The target is UPF0235 protein EYG25_03725, from Archaea.

Target sequence: MAGAALQAIEGGTLLTLRVAPGASRDALGEFNEWRGALAVRVSTPASSGRANRALLKLLERELRLEPGSAELLCGHRSRSKQVRLPLPYDEATNRLAEALR

Starting antibody Fv, numbered sequentially along each chain: VH: DVQLQESGPSLVKPSQTLSLTCSVTGDDIEDGIWSWIRKFPGNRLEYMGYVRRSGSAKYNPSLKSRISITRDTSKNQYYLDLNSVTTEDTATYYCANGLLDYWGQGTLVTVSA VL: DIVLTQSPATLSVTPGNSVSLSCRASQSVGESLHWYQQKSHESPRLLIKYASRRASGIPSRFRGRGRGTRFRLSINSVETEDFGMYFCQQSVKSPRTFGGGTKLEIK

Modelled complex:
């Protein structure tokens, strides 16, 4: 389930996301097993680092991470983004599963 | 689109410090990690290190204490300092983002007396 | 350090034929293995991330596969713009490392 969107990386766990900016509210969406990505909506307009920052804040809140600890590694101007979470793989898997329930 | 551009001297004398700047446009550097890579004559690539969102850096151990990677988020720039260079440090230097999907054009730095 | 060994060092091919490039890791990297193309006087271009996921804008003739220590990059029906250097890169263990490269050249 969540495993297809999570991969090991130096320094933590990489989460693959598909982001829809401009939504009415920030929210984690459904996991797409076929695409290996978690859908995420953010209310911030698509055109700036503000959407990226909003995404990171949402992930930190939902996964109970230290503020400022999630890091964008790939896809700065793409809806397909990859974020490093400062968690071991198993812990990231557990917290993501819990947040999606 | 995100663009990265290296700048700095093309010639550095042995024992001096090699200093390069990466200017990033099209997104803020604050939220990601930002890398330096070099390519030696003969096509060998070396990942030198990165600066992370906290402002701290992680370095390739092969460069030991000679390397420093820092950033200035207000200028949207990050920097490479490589101390005590030798001719073995002659290479093309690239800046890049965290998973290396955006690269600068590269800058050749020659270390020669 | 994780050593990535690429083979062959040089691969000569006639446009229209298909090729396969190999990358072997000295220890498991899971799926954290990426492929780059670099043409003369250009920066590296990301082709494949995480063993098999094509990067944005990469033609479907490029396909990656593998896990653990053995990885391959396939190029179906090579085109003239495909000639150049190909590098693999692992991101699971510090320091991140690149392979020595494979030169793809016209036969």
């Amino acid at each position: 389930m969540a495993g297809a969107a999570l991969q090991a990386i130096e320094g933590g766990t990489l989460l693959t996301l598909r982001v829809a900016p401009g939504a009415s509210r920030d929210a984690l969406g459904e996991f797409n097993e076929w695409r290996g990505a978690l859908a995420v909506r953010v209310s911030t307009p698509a055109s700036s680092g503000r959407a990226n920052r909003a995404l990171l804040k949402l992930l930190e809140r939902e996964l109970r991470l230290e503020p400022g600890s999630a890091e964008l590694l790939c896809g700065h101007r793409s809806r397909s983004k990859q974020v490093r979470l400062p968690l071991p793989y198993d812990e990231a898997t557990n917290r993501l599963a819990e947040a999606l329930r | 689109d995100v663009q990265l551009q290296e700048s700095g001297p093309s010639l550095v004398k042995p024992s001096q410090t090699l200093s390069l700047t990466c200017s990033v446009t099209g997104d803020d550097i604050e939220d990601g990690i930002w890398s330096w890579i070099r390519k030696f004559p003969g096509n060998r690539l070396e990942y030198m290190g990165y600066v992370r969102r906290s402002g701290s850096a992680k370095y390739n151990p092969s460069l030991k204490s000679r390397i420093s990677i820092t950033r200035d988020t207000s200028k949207n720039q990050y920097y490479l300092d490589l101390n005590s260079v030798t001719t073995e440090d002659t290479a093309t230097y690239y800046c890049a983002n965290g998973l290396l999907d955006y690269w600068g054009q590269g800058t050749l730095v020659t270390v020669s007396a | 350090d994780i050593v990535l060994t690429q083979s062959p060092a040089t691969l000569s091919v006639t446009p229209g034929n298909s090729v396969s490039l190999s990358c072997r890791a000295s220890q498991s990297v899971g799926e954290s293995l990426h492929w780059y193309q670099q043409k003369s006087h250009e920066s590296p271009r990301l082709l494949i991330k995480y063993a098999s996921r094509r990067a944005s804008g990469i033609p479907s003739r490029f396909r990656g596969r593998g896990r653990g220590t053995r990885f391959r990059l396939s190029i179906n029906s090579v085109e003239t713009e495909d000639f150049g250097m190909y590098f693999c890169q692992q991101s699971v263990k510090s320091p991140r490392t690149f392979g020595g490269g494979t030169k793809l050249e016209i036969k």

All structures and binding effects here are predicted by computation, and none has been measured.

Heavy-chain R53Q + light-chain R53Y probably leaves the binder holding the target far less tightly than the starting design, by prediction. Heavy-chain R53 starts with a salt bridge to target E60, packing against G68 and E71, and a hydrogen bond to the A70 backbone. Light-chain R53 bonds to the target's A4 backbone. The variant has no reliable placement. Glutamine's shorter reach and lack of charge may matter, but the two mutations cannot be separated.

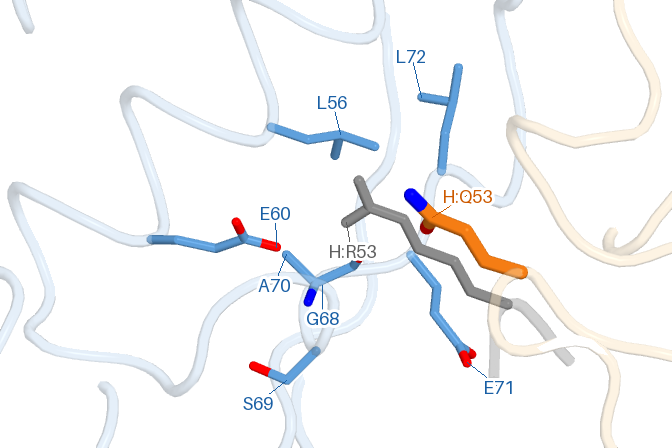
Heavy-chain R53Q near target E60, G68, A70 and E71, with the old side chain gray, the new one orange and target residues blue. The close-ups each come from a single predicted structure, whose polar contacts are dashed; the text goes by what most predictions agree on, which may be fewer bonds.

The heavy-chain D28Y variant is predicted to bind about as tightly as the incumbent. The aspartate only grazes target G49 and R53, whereas the tyrosine ring rests on G49. Elsewhere, heavy-chain R53 picks up target L56, and heavy-chain N97 bonds to the L73 backbone. The added contacts bring no clear benefit, and the starting design stays.

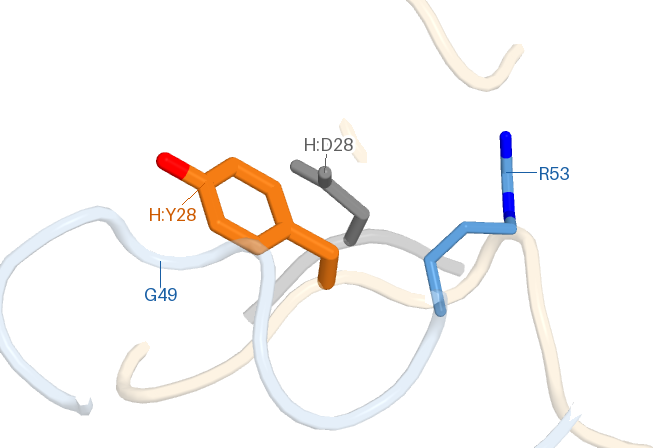
Heavy-chain D28Y beside target G49 and R53.

Model output for heavy-chain R52E + L99F + light-chain R53I: severely impaired binding. Heavy-chain L99 normally sits against target L14, L73, C74 and Q82, and pairs backbones with L73. Phenylalanine may be the wrong shape for that patch. R52E removes a like-charge approach to target R84, which looks helpful on paper, while R53I removes the arginine that bonds to target A4. With no dependable complex, the cause stays open.

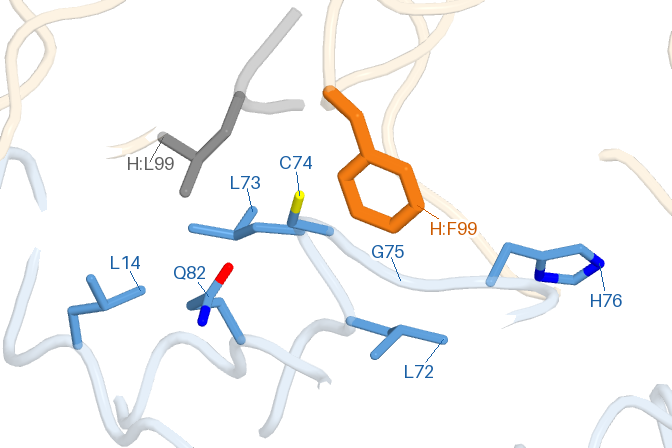
Heavy-chain L99F among target L14, L73, C74 and Q82.

For heavy-chain D31W + R53L, the predicted direction of binding is sharply downward. Heavy-chain D31 lies against the target helix at R53 and L56 and forms a salt bridge with that arginine. Leucine at heavy-chain 53 cannot pair with target E60. The design thus gives up two charge pairs while adding a bulky ring, and the model cannot place it with confidence.

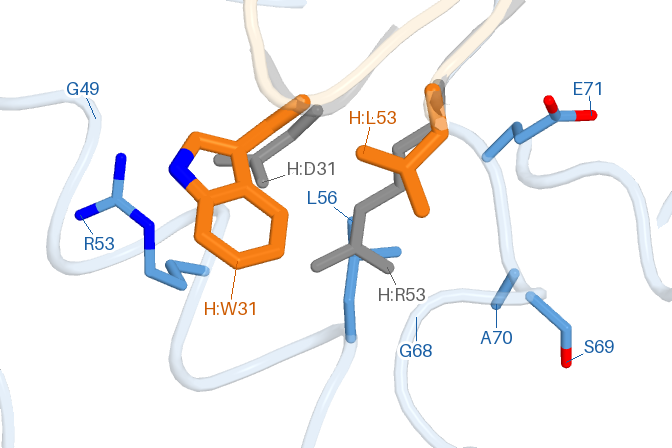
Heavy-chain D31W + R53L, laid onto the earlier design's pose, near target R53, L56, G68 and E71.

Heavy-chain G26L + Y50T + N97I is expected to leave the binder much more weakly bound. In the incumbent, heavy-chain Y50 both packs against and hydrogen-bonds to target E10 and R84, a span threonine is probably too short to cover. G26 offers a backbone bond to target R77, and N97 only brushes target L73, C74 and H76. No trustworthy arrangement emerges to tell the three effects apart.

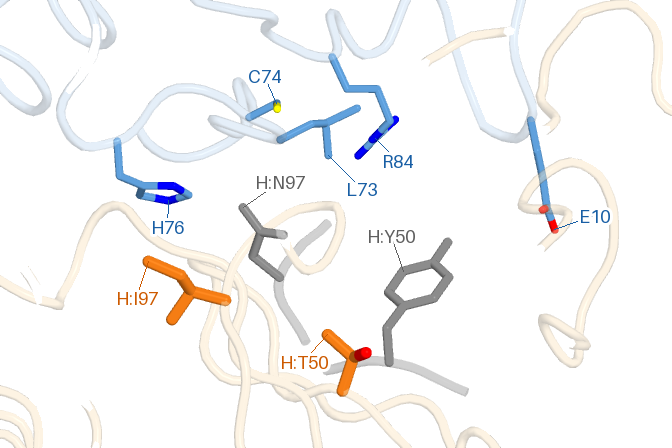
Heavy-chain Y50T + N97I with target E10, L73, C74, H76 and R84.

The heavy-chain Y50V + L99G variant binds far less tightly than the incumbent in the model, and its position on the target is uncertain. Valine has neither the ring nor the hydroxyl that Y50 presents to target E10 and R84. Glycine removes the whole side chain that covers target L14 and L73. Either loss could plausibly undo the interface.

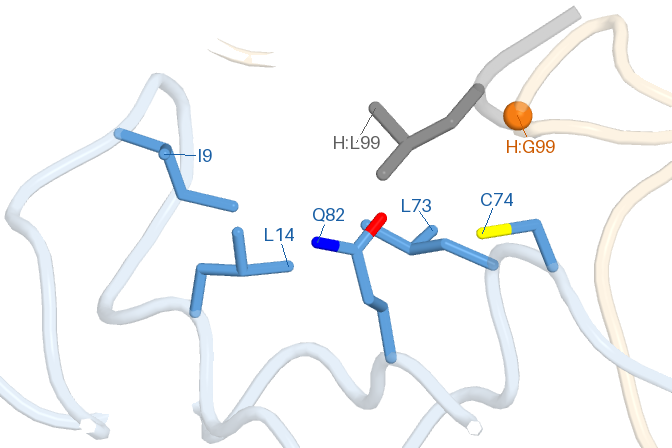
Heavy-chain L99G facing target L14, L73, C74 and Q82.

Model output for heavy-chain G26M + D101V + light-chain Y50H: improved binding. Heavy-chain M26 only skims target R77, without the glycine's backbone bond. V101 contacts target C74 as the aspartate did, perhaps more comfortably without a charge. Light-chain H50 keeps target Q7 but lets go of L14, and heavy-chain R53 gains a bond to the target's G68 backbone. These contacts do not single out a cause. All three mutations enter the new incumbent.

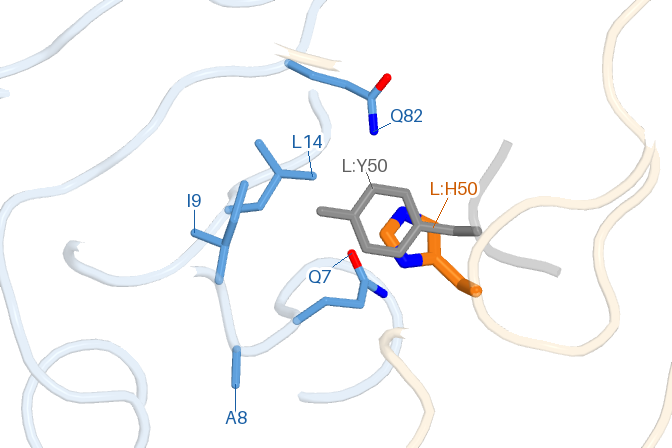
Light-chain Y50H near target Q7 and L14.

With light-chain V92L + S94A, predicted binding moves upward. Like the valine, light-chain L92 packs against target A8 and makes a backbone-to-backbone bond with E10. A94 touches target E10 more lightly than the serine did. The longer leucine may cover A8 better, though no new contact accounts for the gain. Both mutations are carried forward.

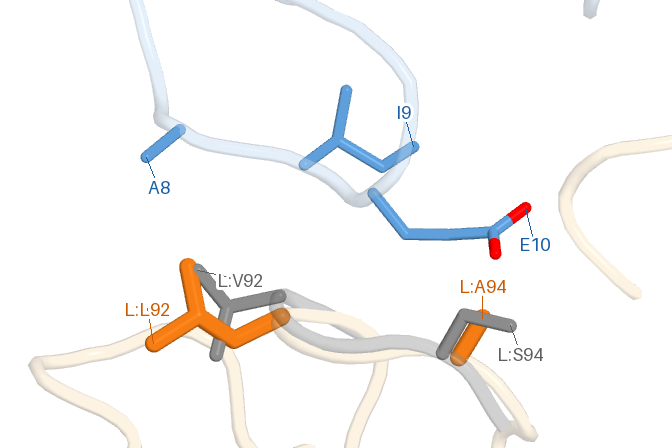
Light-chain V92L + S94A alongside target A8, I9 and E10.

Heavy-chain R52I + Y102A + light-chain A94E probably loosens binding greatly, as the model finds no convincing complex. All three original residues make only glancing contacts: R52 with target E71 and R84, Y102 with C74, and A94 with E10. A glutamate beside target E10 could be repelled, and the heavy-chain mutations could disturb loop shape, but neither idea is tested alone.

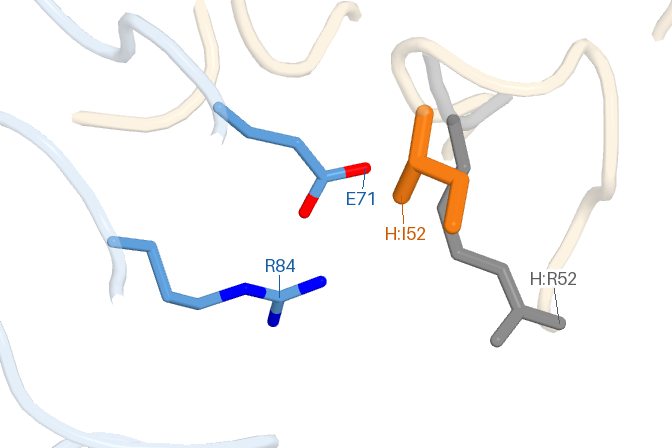
Heavy-chain R52I, laid onto the earlier design's pose, near target E71 and R84.

The heavy-chain I33L + K58L variant has about the same computed affinity as the incumbent. Heavy-chain L33 keeps target L73 but loses E71, and L58 gives up the lysine's salt bridge to target E10. Light-chain R96, already paired with E10, now packs against it too, which may explain why the lysine seems dispensable. Neither mutation is kept.

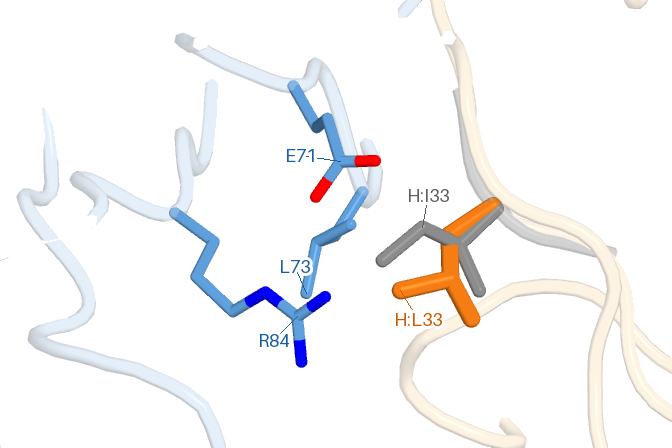
Heavy-chain I33L with target E71, L73 and R84.

Model output for light-chain R53G + L92G: heavily impaired binding. Light-chain R53 is by now only a fringe contact near target A4, Q7 and G36, and glycine makes no lasting contact there. G92 loses both the packing on target A8 and the backbone bond to E10. Heavy-chain Y50 also lets go of E10, and a new bond from light-chain H50 to target Q7 does not compensate. A more flexible light-chain loop may be loosening the whole E10 site.

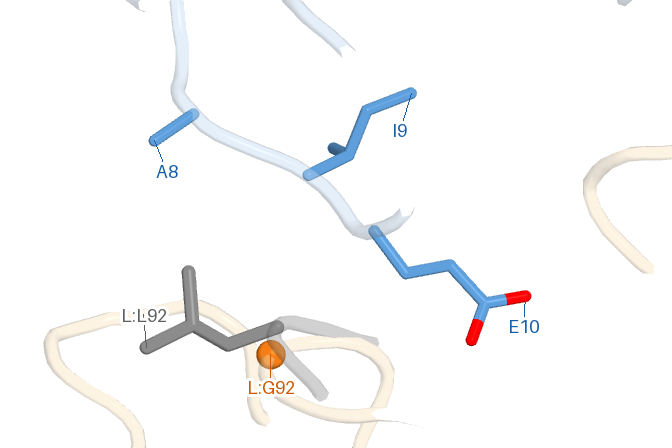
Light-chain L92G beside target A8, I9 and E10.

For heavy-chain D28E, computed binding goes steeply downward. Both acids barely reach target G49 and H76, and the only other change is that light-chain R96 no longer sits close to target R84. The contacts do not explain so large a drop, especially as tyrosine is tolerated here in the starting design.

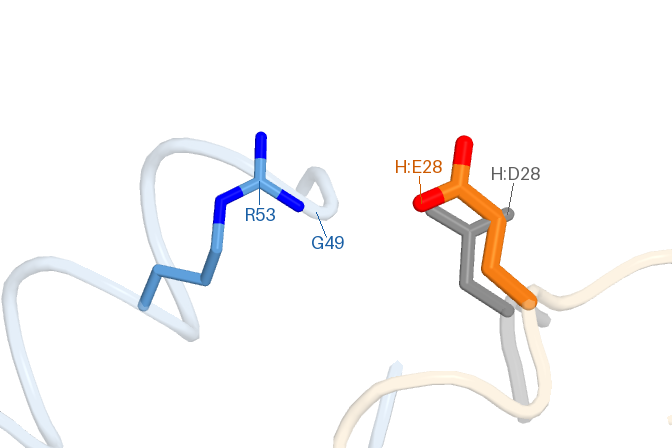
Heavy-chain D28E near target G49 and R53.

Light-chain S91G is expected to leave the binder holding the target about as tightly. The bond to target E10 runs between backbones, and glycine preserves it. Light-chain L92 gains target I9, while light-chain S32 loses its bond to A8, and heavy-chain L99 and V101 slip off C74. The serine side chain appears to matter little, and the incumbent stands.

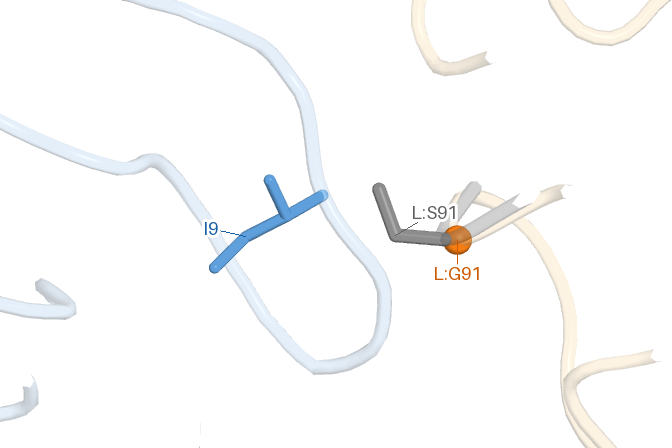
Light-chain S91G next to target I9.

The heavy-chain I33T + R53G + light-chain R96N variant is predicted to bind far less tightly than the incumbent. Heavy-chain I33 covers target E71 and L73, and threonine offers less nonpolar surface. The other two mutations remove the arginines that pair with target E60 and E10. They also relieve like-charge approaches to target R53 and R84, yet no credible binding geometry remains.

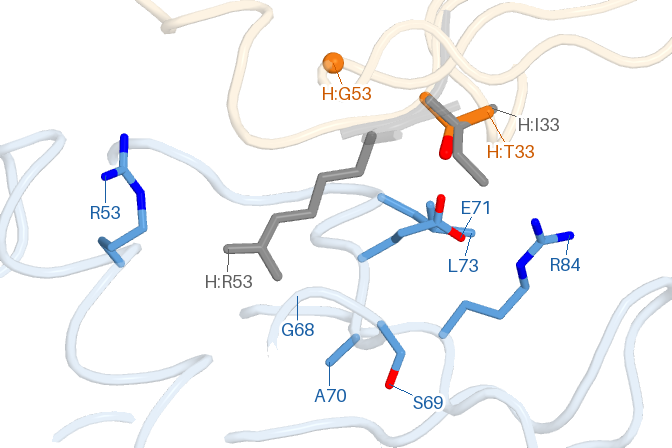
Heavy-chain R53G + I33T, laid onto the earlier design's pose, near target G68, A70, E71 and L73.

Model output for heavy-chain D31L: improved binding. The aspartate's salt bridge to target R53 goes, but leucine packs against N52, R53 and L56 and keeps the backbone bond to L72. This helix face seems to reward a nonpolar side chain that can lie along L56 and the arginine's hydrocarbon stem. Elsewhere, heavy-chain M26 settles onto target R77, while heavy-chain W34 leaves H76, and L99 and V101 leave C74. This design becomes the incumbent.

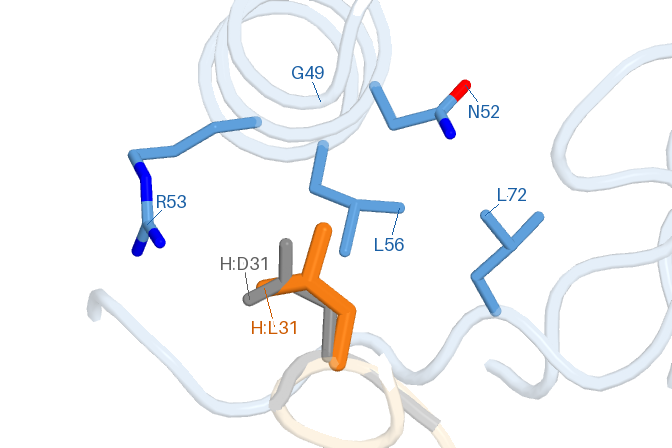
Heavy-chain D31L against target N52, R53, L56 and L72.

With heavy-chain L99H + light-chain K93H, the predicted trend in binding is downward. Of the leucine's target partners L14, L73 and Q82, heavy-chain H99 retains only L14. Light-chain 93 scarcely meets target E10 as either residue. A polar ring fitting the largely nonpolar patch poorly is the likelier cause, despite new contacts from heavy-chain V101 to target C74 and light-chain L92 to I9.

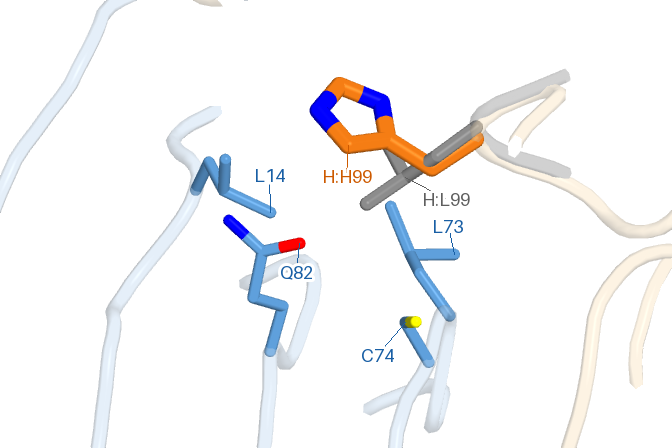
Heavy-chain L99H among target L14, L73, C74 and Q82.

Heavy-chain D27G + light-chain A94L probably leaves binding about as tight, according to the model. Glycine gives up the aspartate's hydrogen bond and packing with target H76, and heavy-chain M26 loses its backbone bond to R77. Heavy-chain D1 moves in against target G75 and bonds to the H76 and R77 backbones, possibly making up the difference. Light-chain L94 rests on target E10 as the alanine does. The incumbent is retained.

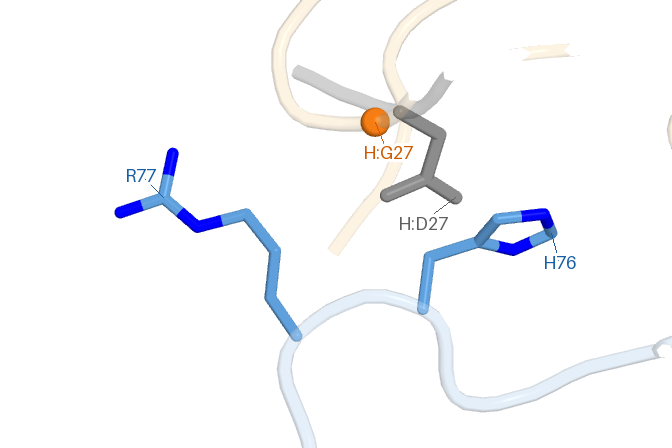
Heavy-chain D27G near target H76 and R77.

The heavy-chain Y50A + R53Y + L99V variant has a much lower predicted affinity than the incumbent and no well-defined complex. Alanine cannot span target E10 and R84, tyrosine cannot form the salt bridge to target E60, and valine has less reach toward target L14, L73 and Q82. Three major contact sites change together, so their shares are unknown.

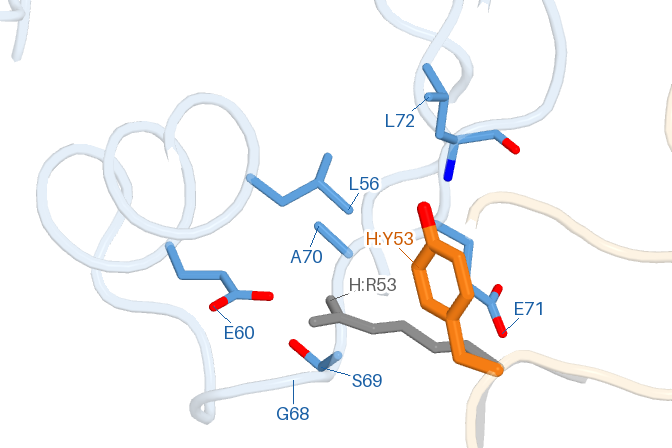
Heavy-chain R53Y, laid onto the earlier design's pose, near target E60, G68, A70 and E71.

The best design overall carries heavy-chain G26M + D31L + D101V and light-chain Y50H + V92L + S94A. It has a confidently modelled interface and is predicted to bind far better than the start.

Final sequence: VH: DVQLQESGPSLVKPSQTLSLTCSVTMDDIELGIWSWIRKFPGNRLEYMGYVRRSGSAKYNPSLKSRISITRDTSKNQYYLDLNSVTTEDTATYYCANGLLVYWGQGTLVTVSA VL: DIVLTQSPATLSVTPGNSVSLSCRASQSVGESLHWYQQKSHESPRLLIKHASRRASGIPSRFRGRGRGTRFRLSINSVETEDFGMYFCQQSLKAPRTFGGGTKLEIK

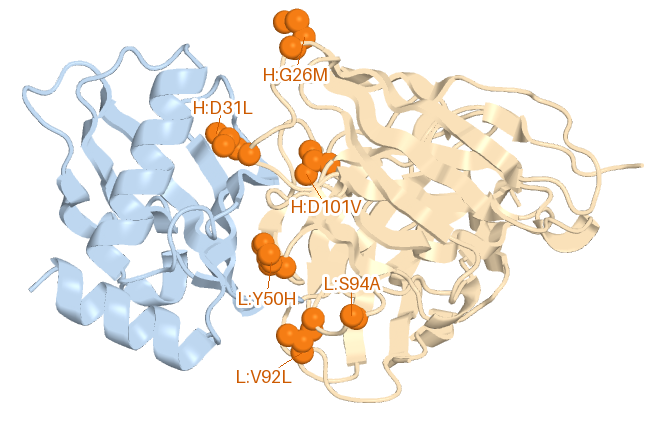
The final complex, with the target pale blue, the binder pale orange and side chains that differ from the start as orange spheres.

Against this target, the predictions favor leucine at heavy-chain 31, lying on the helix at target N52, R53 and L56, while heavy-chain E30 still supplies a salt bridge to R53. This is the only gain traced to a single mutation. They also favor keeping three heavy-chain residues: the long, positive R53 for target E60 and the G68–A70 backbone, the aromatic, hydrogen-bonding Y50 for target E10 and R84, and the aliphatic L99 for target L14, L73 and Q82. Every design that replaces one of these fares worse, though always with other mutations present.

On the light chain, the predictions favor a nonpolar residue such as leucine at 92 over target A8, backbone bonds from 91 and 92 to target E10, and the positive R96 beside that glutamate. Light-chain 91 tolerates glycine, and heavy-chain 27, 33 and 58 appear to have some latitude.

The clearest single mutation to avoid is heavy-chain D28E, for reasons the contacts leave unexplained. On evidence from combined mutations only, the predictions also disfavor replacing heavy-chain R52, putting glycine at light-chain 92, and placing an acid at light-chain 94 next to target E10.